The target was the B5 domain of the phenylalanine–tRNA ligase beta subunit from Helicobacter hepaticus. The site, approached here by an antibody Fv, was a charged helical face with a neighbouring strand and loop.

Target sequence: IDEITIKTTFKAINQIIGIELDKEEIATILKRLNFKLDATCDENFFMVTVPNYRHDIQSIQDVAEEVLRIYGIDNVSS

Starting Fv: VH: QVQLVQSGAEVKKPGASVKVSCKAFGYNFTSGFIHWVRQAPGQGLEWVGWIDIRAGITNYAQKFQGRVTMTRDTSISTAYMELSRLRSDDTAVYYCARENVFEDAFDIWGQGTMVTVSS VL: DIQMTQSPSSVSASVGDRVTIACRASESIGNRLNWYQQRPGKAPQLLIYAASRLQSGVPSRFSGSGSGTDFTLTINSLQPEDFATYYCQQLQGIPATFGGGTKLEIK

Predicted complex (target, then binder):
């Protein structure tokens, strides 16, 4: 039931997925999946709040894998 | 100078369709959301839906399901909203707006397109 | 759907006055509350996002406060260009919803 929050960078996500996506693209994918994004004092970091029904998302690796999965789907269906 | 420029005013009869365009300038139109909002004369703002620019996936307010289609053409940086089976109570100014995904707000609005539905 | 209730529906005020506009959400929306200004015949313009953050270019006489369900927009030292209609809006949930608007008129 409790939402979890993960602090990360766009660079860290791109490093995990192995491709260079811009910040807006990553943010748009996450928002489409009902993740909440919040800025931090350091503009390179942001907080990702995971929907409480996504028990499978616990770490930055999980977040990055979701970004990669959705990016892959978007490019196949275009 | 980031801006959204919409197509001109339309006058339609009941039962017709209208397609409003919204052309983006000054930023990359490759991802993010475009929202559509309408405002009947003398009334408040009413959300119609959004389109995800990269994926083309849409989300419409329930009252417009089945009558609205939102599309985009990234090659010309343009979003579209088509509303069919028009009724007199669809008379409104239709706005497109860009969502700033980091602010969770509509930071850039088009100038609006008046659609008048009269017999 | 998250309903946004805005009050008052209109207010008459003089230049230099302090004006406060209220907005209430039917369920908690955290800080995902925005304020827009709409001058007659013009598109809305973003004033405040995240309940209290001023958009670039917005005068400091505008301020926002609140979280959860109760929010306020305050205009200190009202200026002639502030006569417009003001809307609150939530983007916590889908559909996005707006308050009914507050028309600010000069006395």
């Amino acid at each position: 039931i409790d939402e979890i929050t993960i602090k990360t960078t766009f660079k860290a996500i791109n490093q995990i997925i192995g491709i260079e996506l811009d910040k807006e693209e990553i943010a748009t994918i996450l928002k489409r999946l009902n993740f909440k994004l919040d800025a931090t004092c350091d503009e390179n970091f942001f907080m990702v709040t995971v929907p409480n029904y996504r028990h499978d998302i616990q770490s930055i690796q999980d977040v990055a894998e979701e970004v990669l999965r959705i990016y892959g789907i978007d490019n196949v269906s275009s | 100078q980031v801006q959204l420029v919409q197509s001109g005013a339309e006058v339609k009869k009941p039962g017709a369709s209208v397609k409003v365009s919204c052309k983006a300038f000054g930023y990359n139109f490759t991802s993010g959301f475009i929202h559509w909002v309408r405002q009947a004369p003398g009334q408040g703002l009413e959300w119609v839906g959004w389109i995800d620019i990269r994926a083309g996936i849409t989300n419409y307010a329930q009252k417009f399901q089945g009558r609205v289609t939102m599309t985009r053409d990234t090659s010309i940086s343009t979003a579209y909203m088509e509303l069919s089976r028009l009724r007199s109570d669809d008379t409104a100014v239709y706005y497109c707006a860009r969502e700033n995904v980091f602010e969770d707000a509509f930071d850039i609005w088009g100038q609006g397109t008046m659609v008048t539905v009269s017999s | 759907d998250i309903q946004m209730t805005q009050s008052p529906s209109s207010v008459s005020a003089s230049v230099g006055d302090r004006v406060t506009i209220a907005c209430r959400a039917s369920e908690s929306i955290g800080n995902r509350l925005n304020w827009y200004q709409q001058r007659p015949g013009k598109a809305p313009q973003l004033l405040i996002y995240a309940a209290s953050r001023l958009q670039s270019g917005v005068p400091s006489r505008f301020s926002g406060s609140g979280s959860g369900t109760d929010f306020t927009l305050t205009i200190n030292s009202l200026q002639p260009e502030d006569f417009a209609t003001y809307y609150c809006q939530q983007l916590q949930g889908i559909p996005a919803t707006f308050g009914g608007g507050t028309k600010l008129e000069i006395k």

All structures and outcomes here were computed, and none was checked by experiment. Numbering runs sequentially along each chain and follows no antibody scheme.

In the first parent, heavy-chain E99 and D104 formed salt bridges with target K31, while heavy-chain D52 paired with target R32 and heavy-chain R54 with target E25. Heavy-chain F33, V101 and F102 supplied much of the packing, and light-chain R32 reached the target strand at K36, L37 and D38.

With heavy-chain S31I and D52R plus light-chain R32F, the first mutant was predicted to bind far worse. It could not be placed reliably, so its contacts were unknown. Salt bridges to target R32 and D38 had lost their partners, and an arginine facing target R32 probably added repulsion.

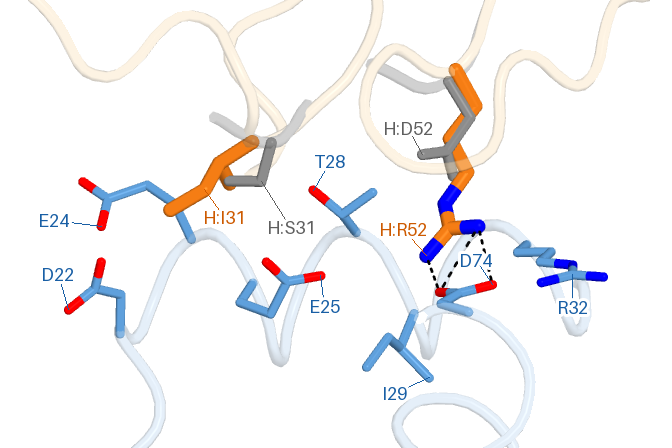
Heavy-chain D52R and S31I near target E24, E25 and R32, with old side chains gray, new ones orange and target residues blue. Throughout, dashed lines are the polar contacts of just the one model drawn; the text counts only contacts that most of the models share.

With heavy-chain S31T and light-chain Q92S and G93N, the Fv was expected to bind more avidly. The threonine packed against target E24, which serine had only grazed. Both new light-chain residues hydrogen-bonded to target K36, previously bonded through the backbone of light-chain Q92. Either region could have supplied the gain, and this mutant became the parent.

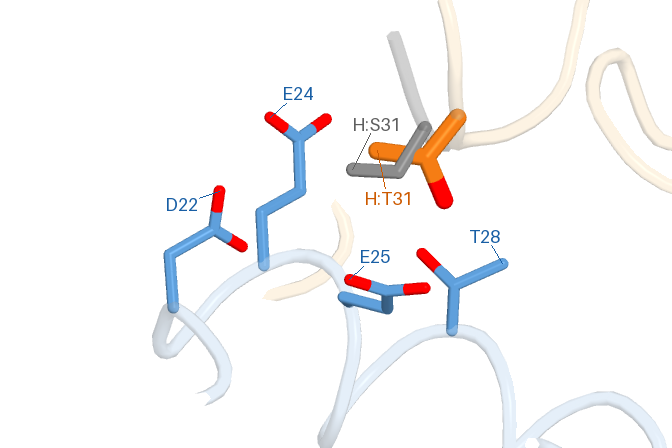
Heavy-chain S31T beside target E24, E25 and T28.

For predicted binding, heavy-chain D52R with light-chain R32W and S92Q was severely detrimental. No dependable complex emerged. The partners of target R32 and D38 were again removed, this time along with the serine that bonded to target K36.

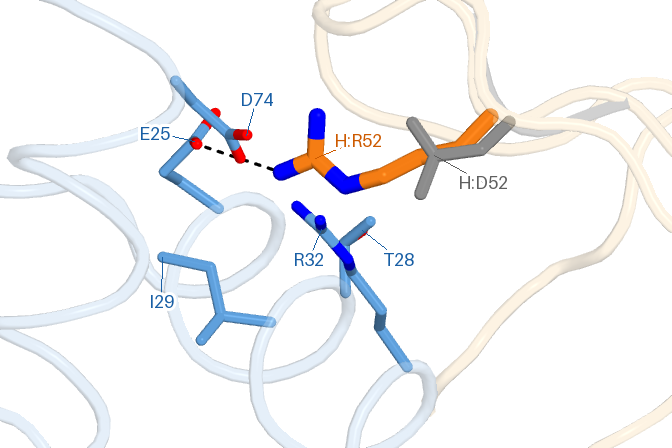
Heavy-chain D52R near target E25, R32 and D74.

Once heavy-chain D52R and F102L and light-chain R32Y were introduced, modelled binding was far looser, with no settled pose. The same two salt bridges were sacrificed, as was the ring that had covered target F10, K23, E24 and A27. The leucine's own effect could not be separated.

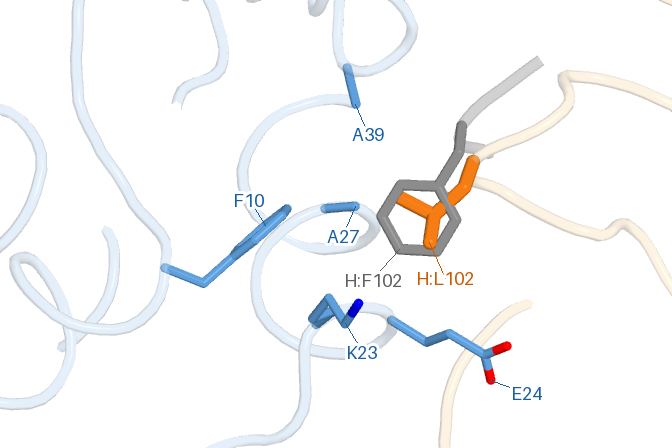
Heavy-chain F102L among target F10, K23, E24 and A27.

Predicted affinity with heavy-chain D104L and light-chain S92F and N93S was badly compromised, and the placement was uncertain. The old side chains had all made polar bonds to target lysines, K31 or K36. Neither leucine nor phenylalanine offers an oxygen to an ammonium group, which may explain the loss.

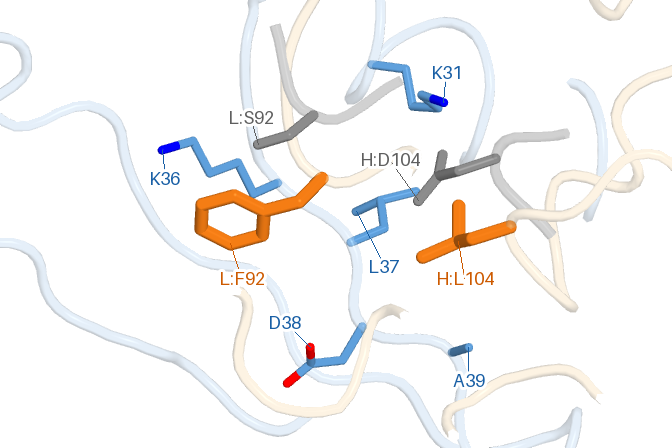
Heavy-chain D104L and light-chain S92F near target K31 and K36.

In the model, heavy-chain G32P with light-chain R53N and N93S left the Fv far worse at binding, without a trustworthy pose. The glycine had only skimmed target E24 and T28, but proline may have distorted its loop. The light chain also gave up an asparagine bonded to target K36, whereas its R53 had made no consistent contact.

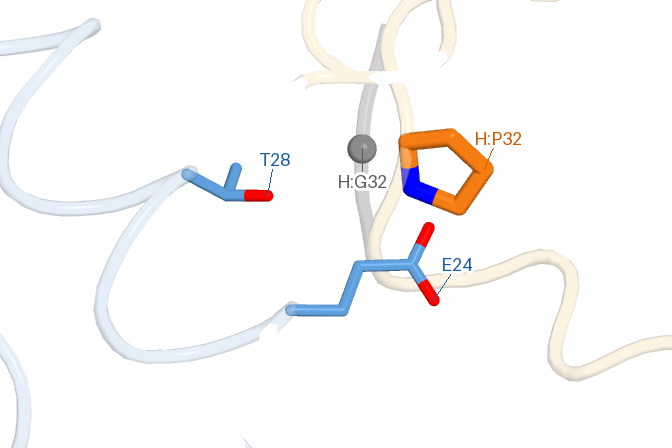
Heavy-chain G32P beside target E24 and T28.

With heavy-chain F33N and D52Y in place, computed binding was far worse. No clear arrangement resulted, but the likely costs were the loss of aromatic packing on target T28 and K31 and a bulky ring replacing the acid opposite target R32.

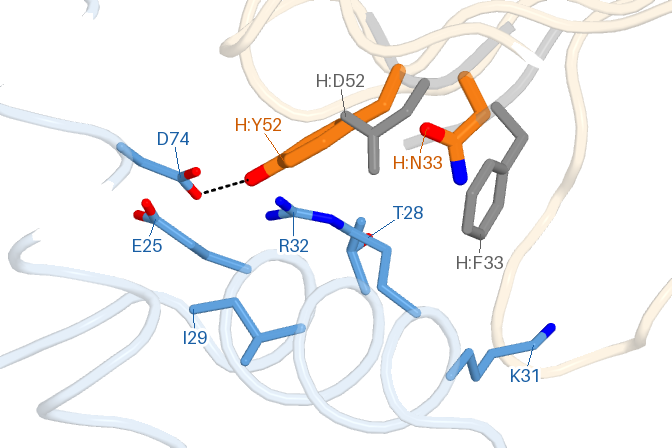
Heavy-chain D52Y and F33N near target T28, K31 and R32.

Carrying heavy-chain V101I and light-chain S92L and N93P, the Fv was expected to bind far less avidly, and its position was unresolved. Neither new light-chain side chain could hydrogen-bond to target K36. Isoleucine might also have crowded the valine's seat against target E24, A27 and K31.

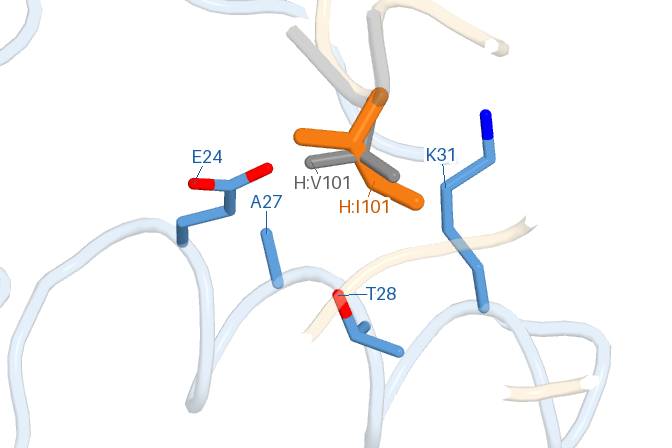
Heavy-chain V101I among target E24, A27, T28 and K31.

As far as predicted binding went, heavy-chain T31I with R54E was roughly neutral. Isoleucine extended the packing from target E24 to E25. Glutamate traded the salt bridge with target E25 for one with target R32, but sat near the like charges of E25 and D74. Neighbours gained packing on target R32 while two hydrogen bonds disappeared elsewhere. These changes perhaps cancelled, and the parent was kept.

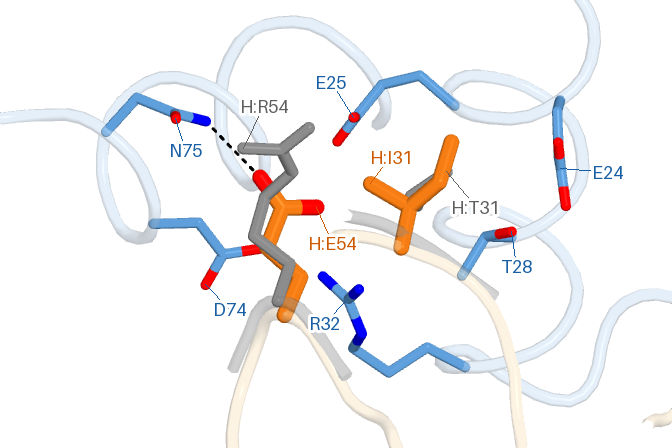
Heavy-chain R54E and T31I near target E24, E25, R32 and D74.

Once heavy-chain D52Y and light-chain S92Q were made, the Fv was predicted to bind far more loosely. Tyrosine hydrogen-bonded to target E25 and D74 and packed on T28, R32 and D74, but the salt bridge was gone. Glutamine hardly reached target K36, and light-chain R32 stopped packing there. The added contacts apparently did not compensate.

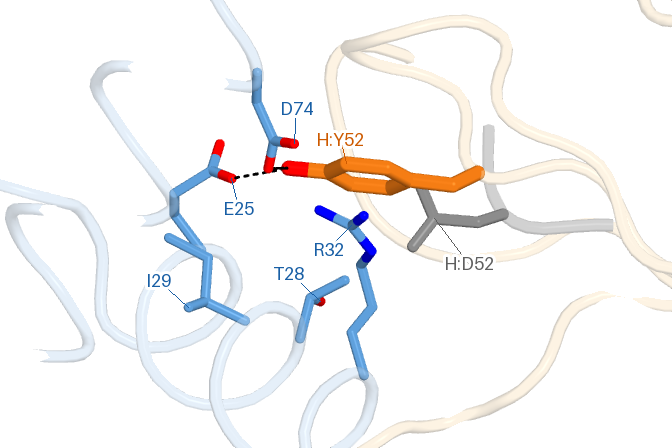
Heavy-chain D52Y among target E25, T28, R32 and D74.

Computed affinity with heavy-chain G32S and light-chain S92Q and N93Q was reduced. The new serine only brushed target T28. Light-chain Q92 bonded to target K36 through its backbone, Q93 made no lasting contact, and light-chain R32 lost its bond to the target L37 backbone. Glutamines may have been too long for this spot.

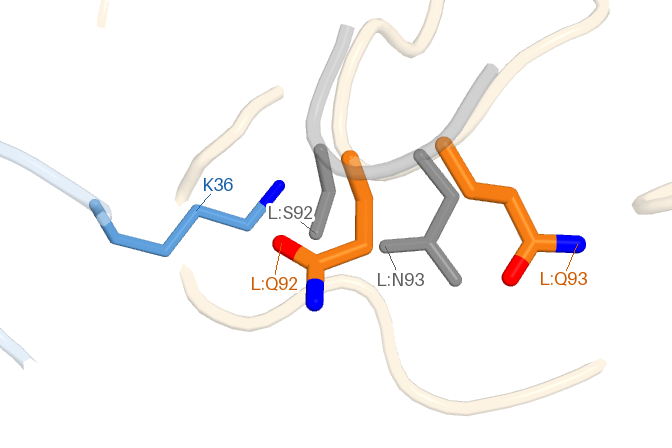
Light-chain S92Q and N93Q beside target K36.

Heavy-chain T31K and G32H with light-chain R32N appeared, in the model, to leave a far poorer binder with no reliable geometry. Asparagine could not reproduce arginine's salt bridge to target D38, and histidine may have lacked room where glycine had approached target E24 and T28.

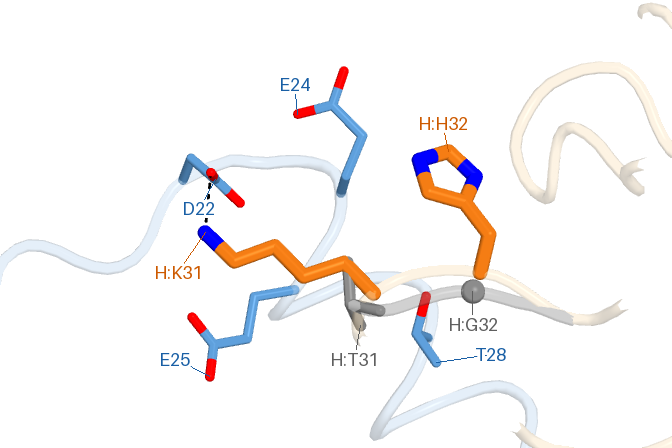
Heavy-chain T31K and G32H near target E24, E25 and T28.

With heavy-chain E99Y and V101Q and light-chain N31K in place, predicted binding was far worse, and no convincing pose was found. Target K31 lost both an acidic partner and a nonpolar neighbour. That plausibly mattered more than changing light-chain N31, which had scarcely met target D38.

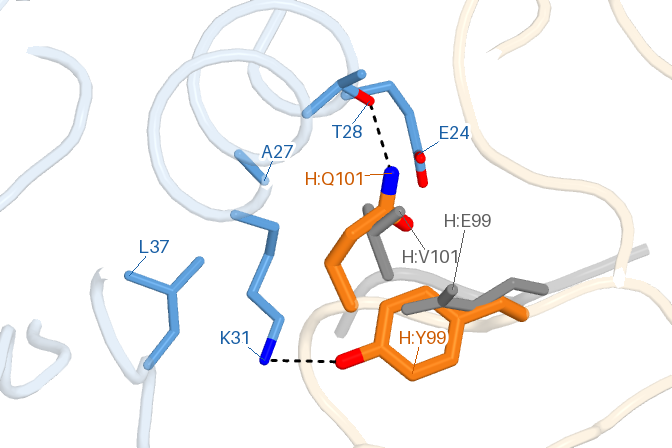
Heavy-chain V101Q and E99Y near target A27, T28 and K31.

With heavy-chain D52S and D104N, the Fv was expected to bind more avidly. Two salt bridges were given up, and serine made little contact with target R32. However, asparagine hydrogen-bonded to both target K31 and the L37 backbone, its amide being able to donate as well as accept. Heavy-chain T31 and G32 also gained hydrogen bonds to target E25 and T28, respectively. This network may have outweighed the losses, which included two light-chain hydrogen bonds, and the mutant became the parent.

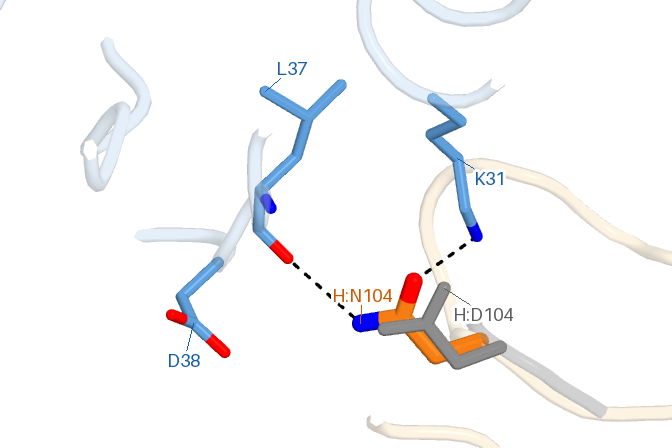
Heavy-chain D104N beside target K31, L37 and D38.

For modelled binding, heavy-chain T31I and S52D with light-chain R32F was beneficial. Isoleucine kept the packing on target E24 and E25 without threonine's hydrogen bond, and aspartate restored the salt bridge to target R32. Phenylalanine lay against target K36 and L37. The salt bridge to target D38 went, but light-chain N31 now hydrogen-bonded there, and light-chain Y49 reached target T40. All three mutations passed into the new parent, their separate contributions unknown.

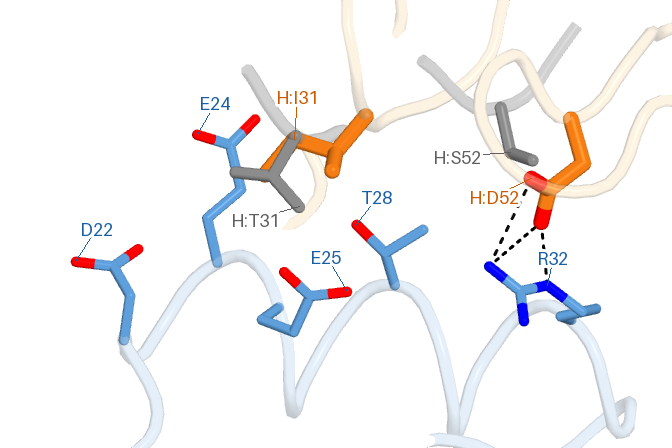
Heavy-chain T31I and S52D near target E24, E25 and R32.

Once heavy-chain D52N and E99D and light-chain R53K were introduced, predicted binding was looser. The salt bridge to target R32 became a hydrogen bond, while the shorter acid still paired with target K31 and lysine kept the bond to the target T40 backbone. Heavy-chain N104 lost its hold on target L37, suggesting that even conservative changes could shift their neighbours.

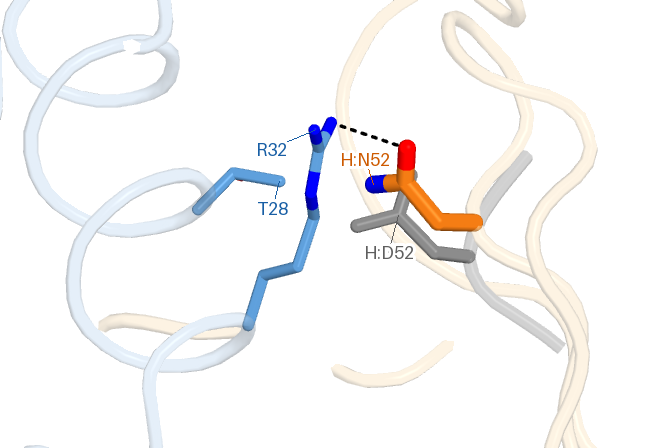
Heavy-chain D52N beside target T28 and R32.

Expected affinity with heavy-chain F33I and E99H and light-chain Y49D was severely compromised. Isoleucine touched only target T28, where the ring had also covered K31 and R32. Histidine rested against target K31 without a salt bridge, and aspartate lost tyrosine's contact with target T40. Hydrogen bonds to target L37 and D38 also vanished, so the damage was probably distributed.

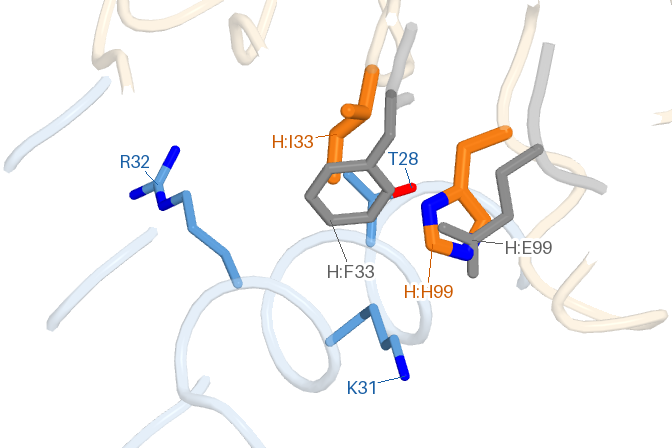
Heavy-chain F33I and E99H near target T28, K31 and R32.

In the model, heavy-chain D52Y, R54H and F102W left the Fv far worse at binding, with no credible placement. The partners of target R32 and E25 were both replaced, and tryptophan may have been too large for the patch around target F10 and A27.

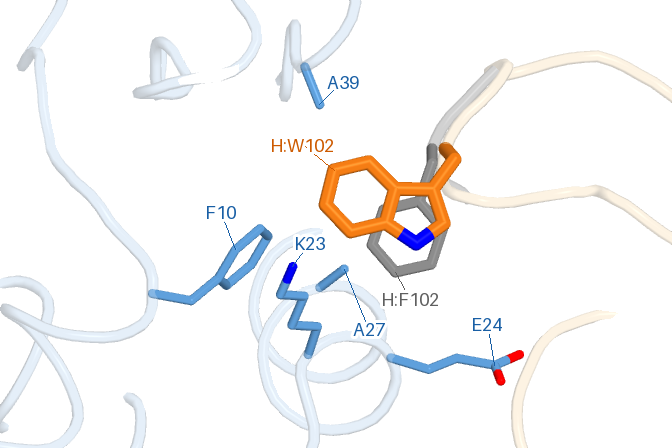
Heavy-chain F102W, laid onto the parent's pose, among target F10, K23, E24 and A27.

The best design overall was the mutant that added heavy-chain T31I and S52D and light-chain R32F. It had a confidently modelled interface and was predicted to bind far better than the start, from which it differed by heavy-chain S31I and D104N and light-chain R32F, Q92S and G93N.

Final Fv: VH: QVQLVQSGAEVKKPGASVKVSCKAFGYNFTIGFIHWVRQAPGQGLEWVGWIDIRAGITNYAQKFQGRVTMTRDTSISTAYMELSRLRSDDTAVYYCARENVFENAFDIWGQGTMVTVSS VL: DIQMTQSPSSVSASVGDRVTIACRASESIGNFLNWYQQRPGKAPQLLIYAASRLQSGVPSRFSGSGSGTDFTLTINSLQPEDFATYYCQQLSNIPATFGGGTKLEIK

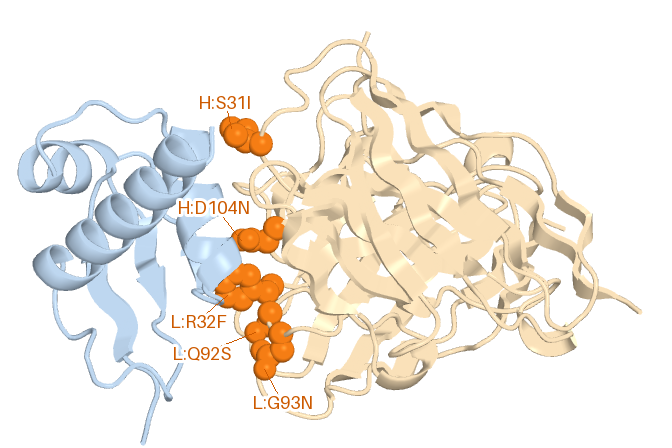
The final complex, with the target pale blue, the binder pale orange and side chains that differ from the start as orange spheres.

The predictions favored acidic or short polar partners for the target's basic residues: heavy-chain E99 and N104 for target K31, heavy-chain D52 for target R32, and light-chain S92 and N93 for target K36. Around these they favored nonpolar packing, with heavy-chain I31, F33, V101 and F102 on the helical face and light-chain F32 and Y49 on the strand and loop. Not every salt bridge was needed, since serine at heavy-chain 52 and glutamate at heavy-chain 54 were each tolerated in combination.

The predictions disfavored mutants with arginine or tyrosine at heavy-chain 52, replacements for heavy-chain G32, F33, E99, V101 or F102, or larger residues in place of light-chain S92. Those warnings all came from grouped mutations, and context mattered: heavy-chain I31 and light-chain F32 appeared both in a far poorer mutant, alongside heavy-chain R52, and in the best one.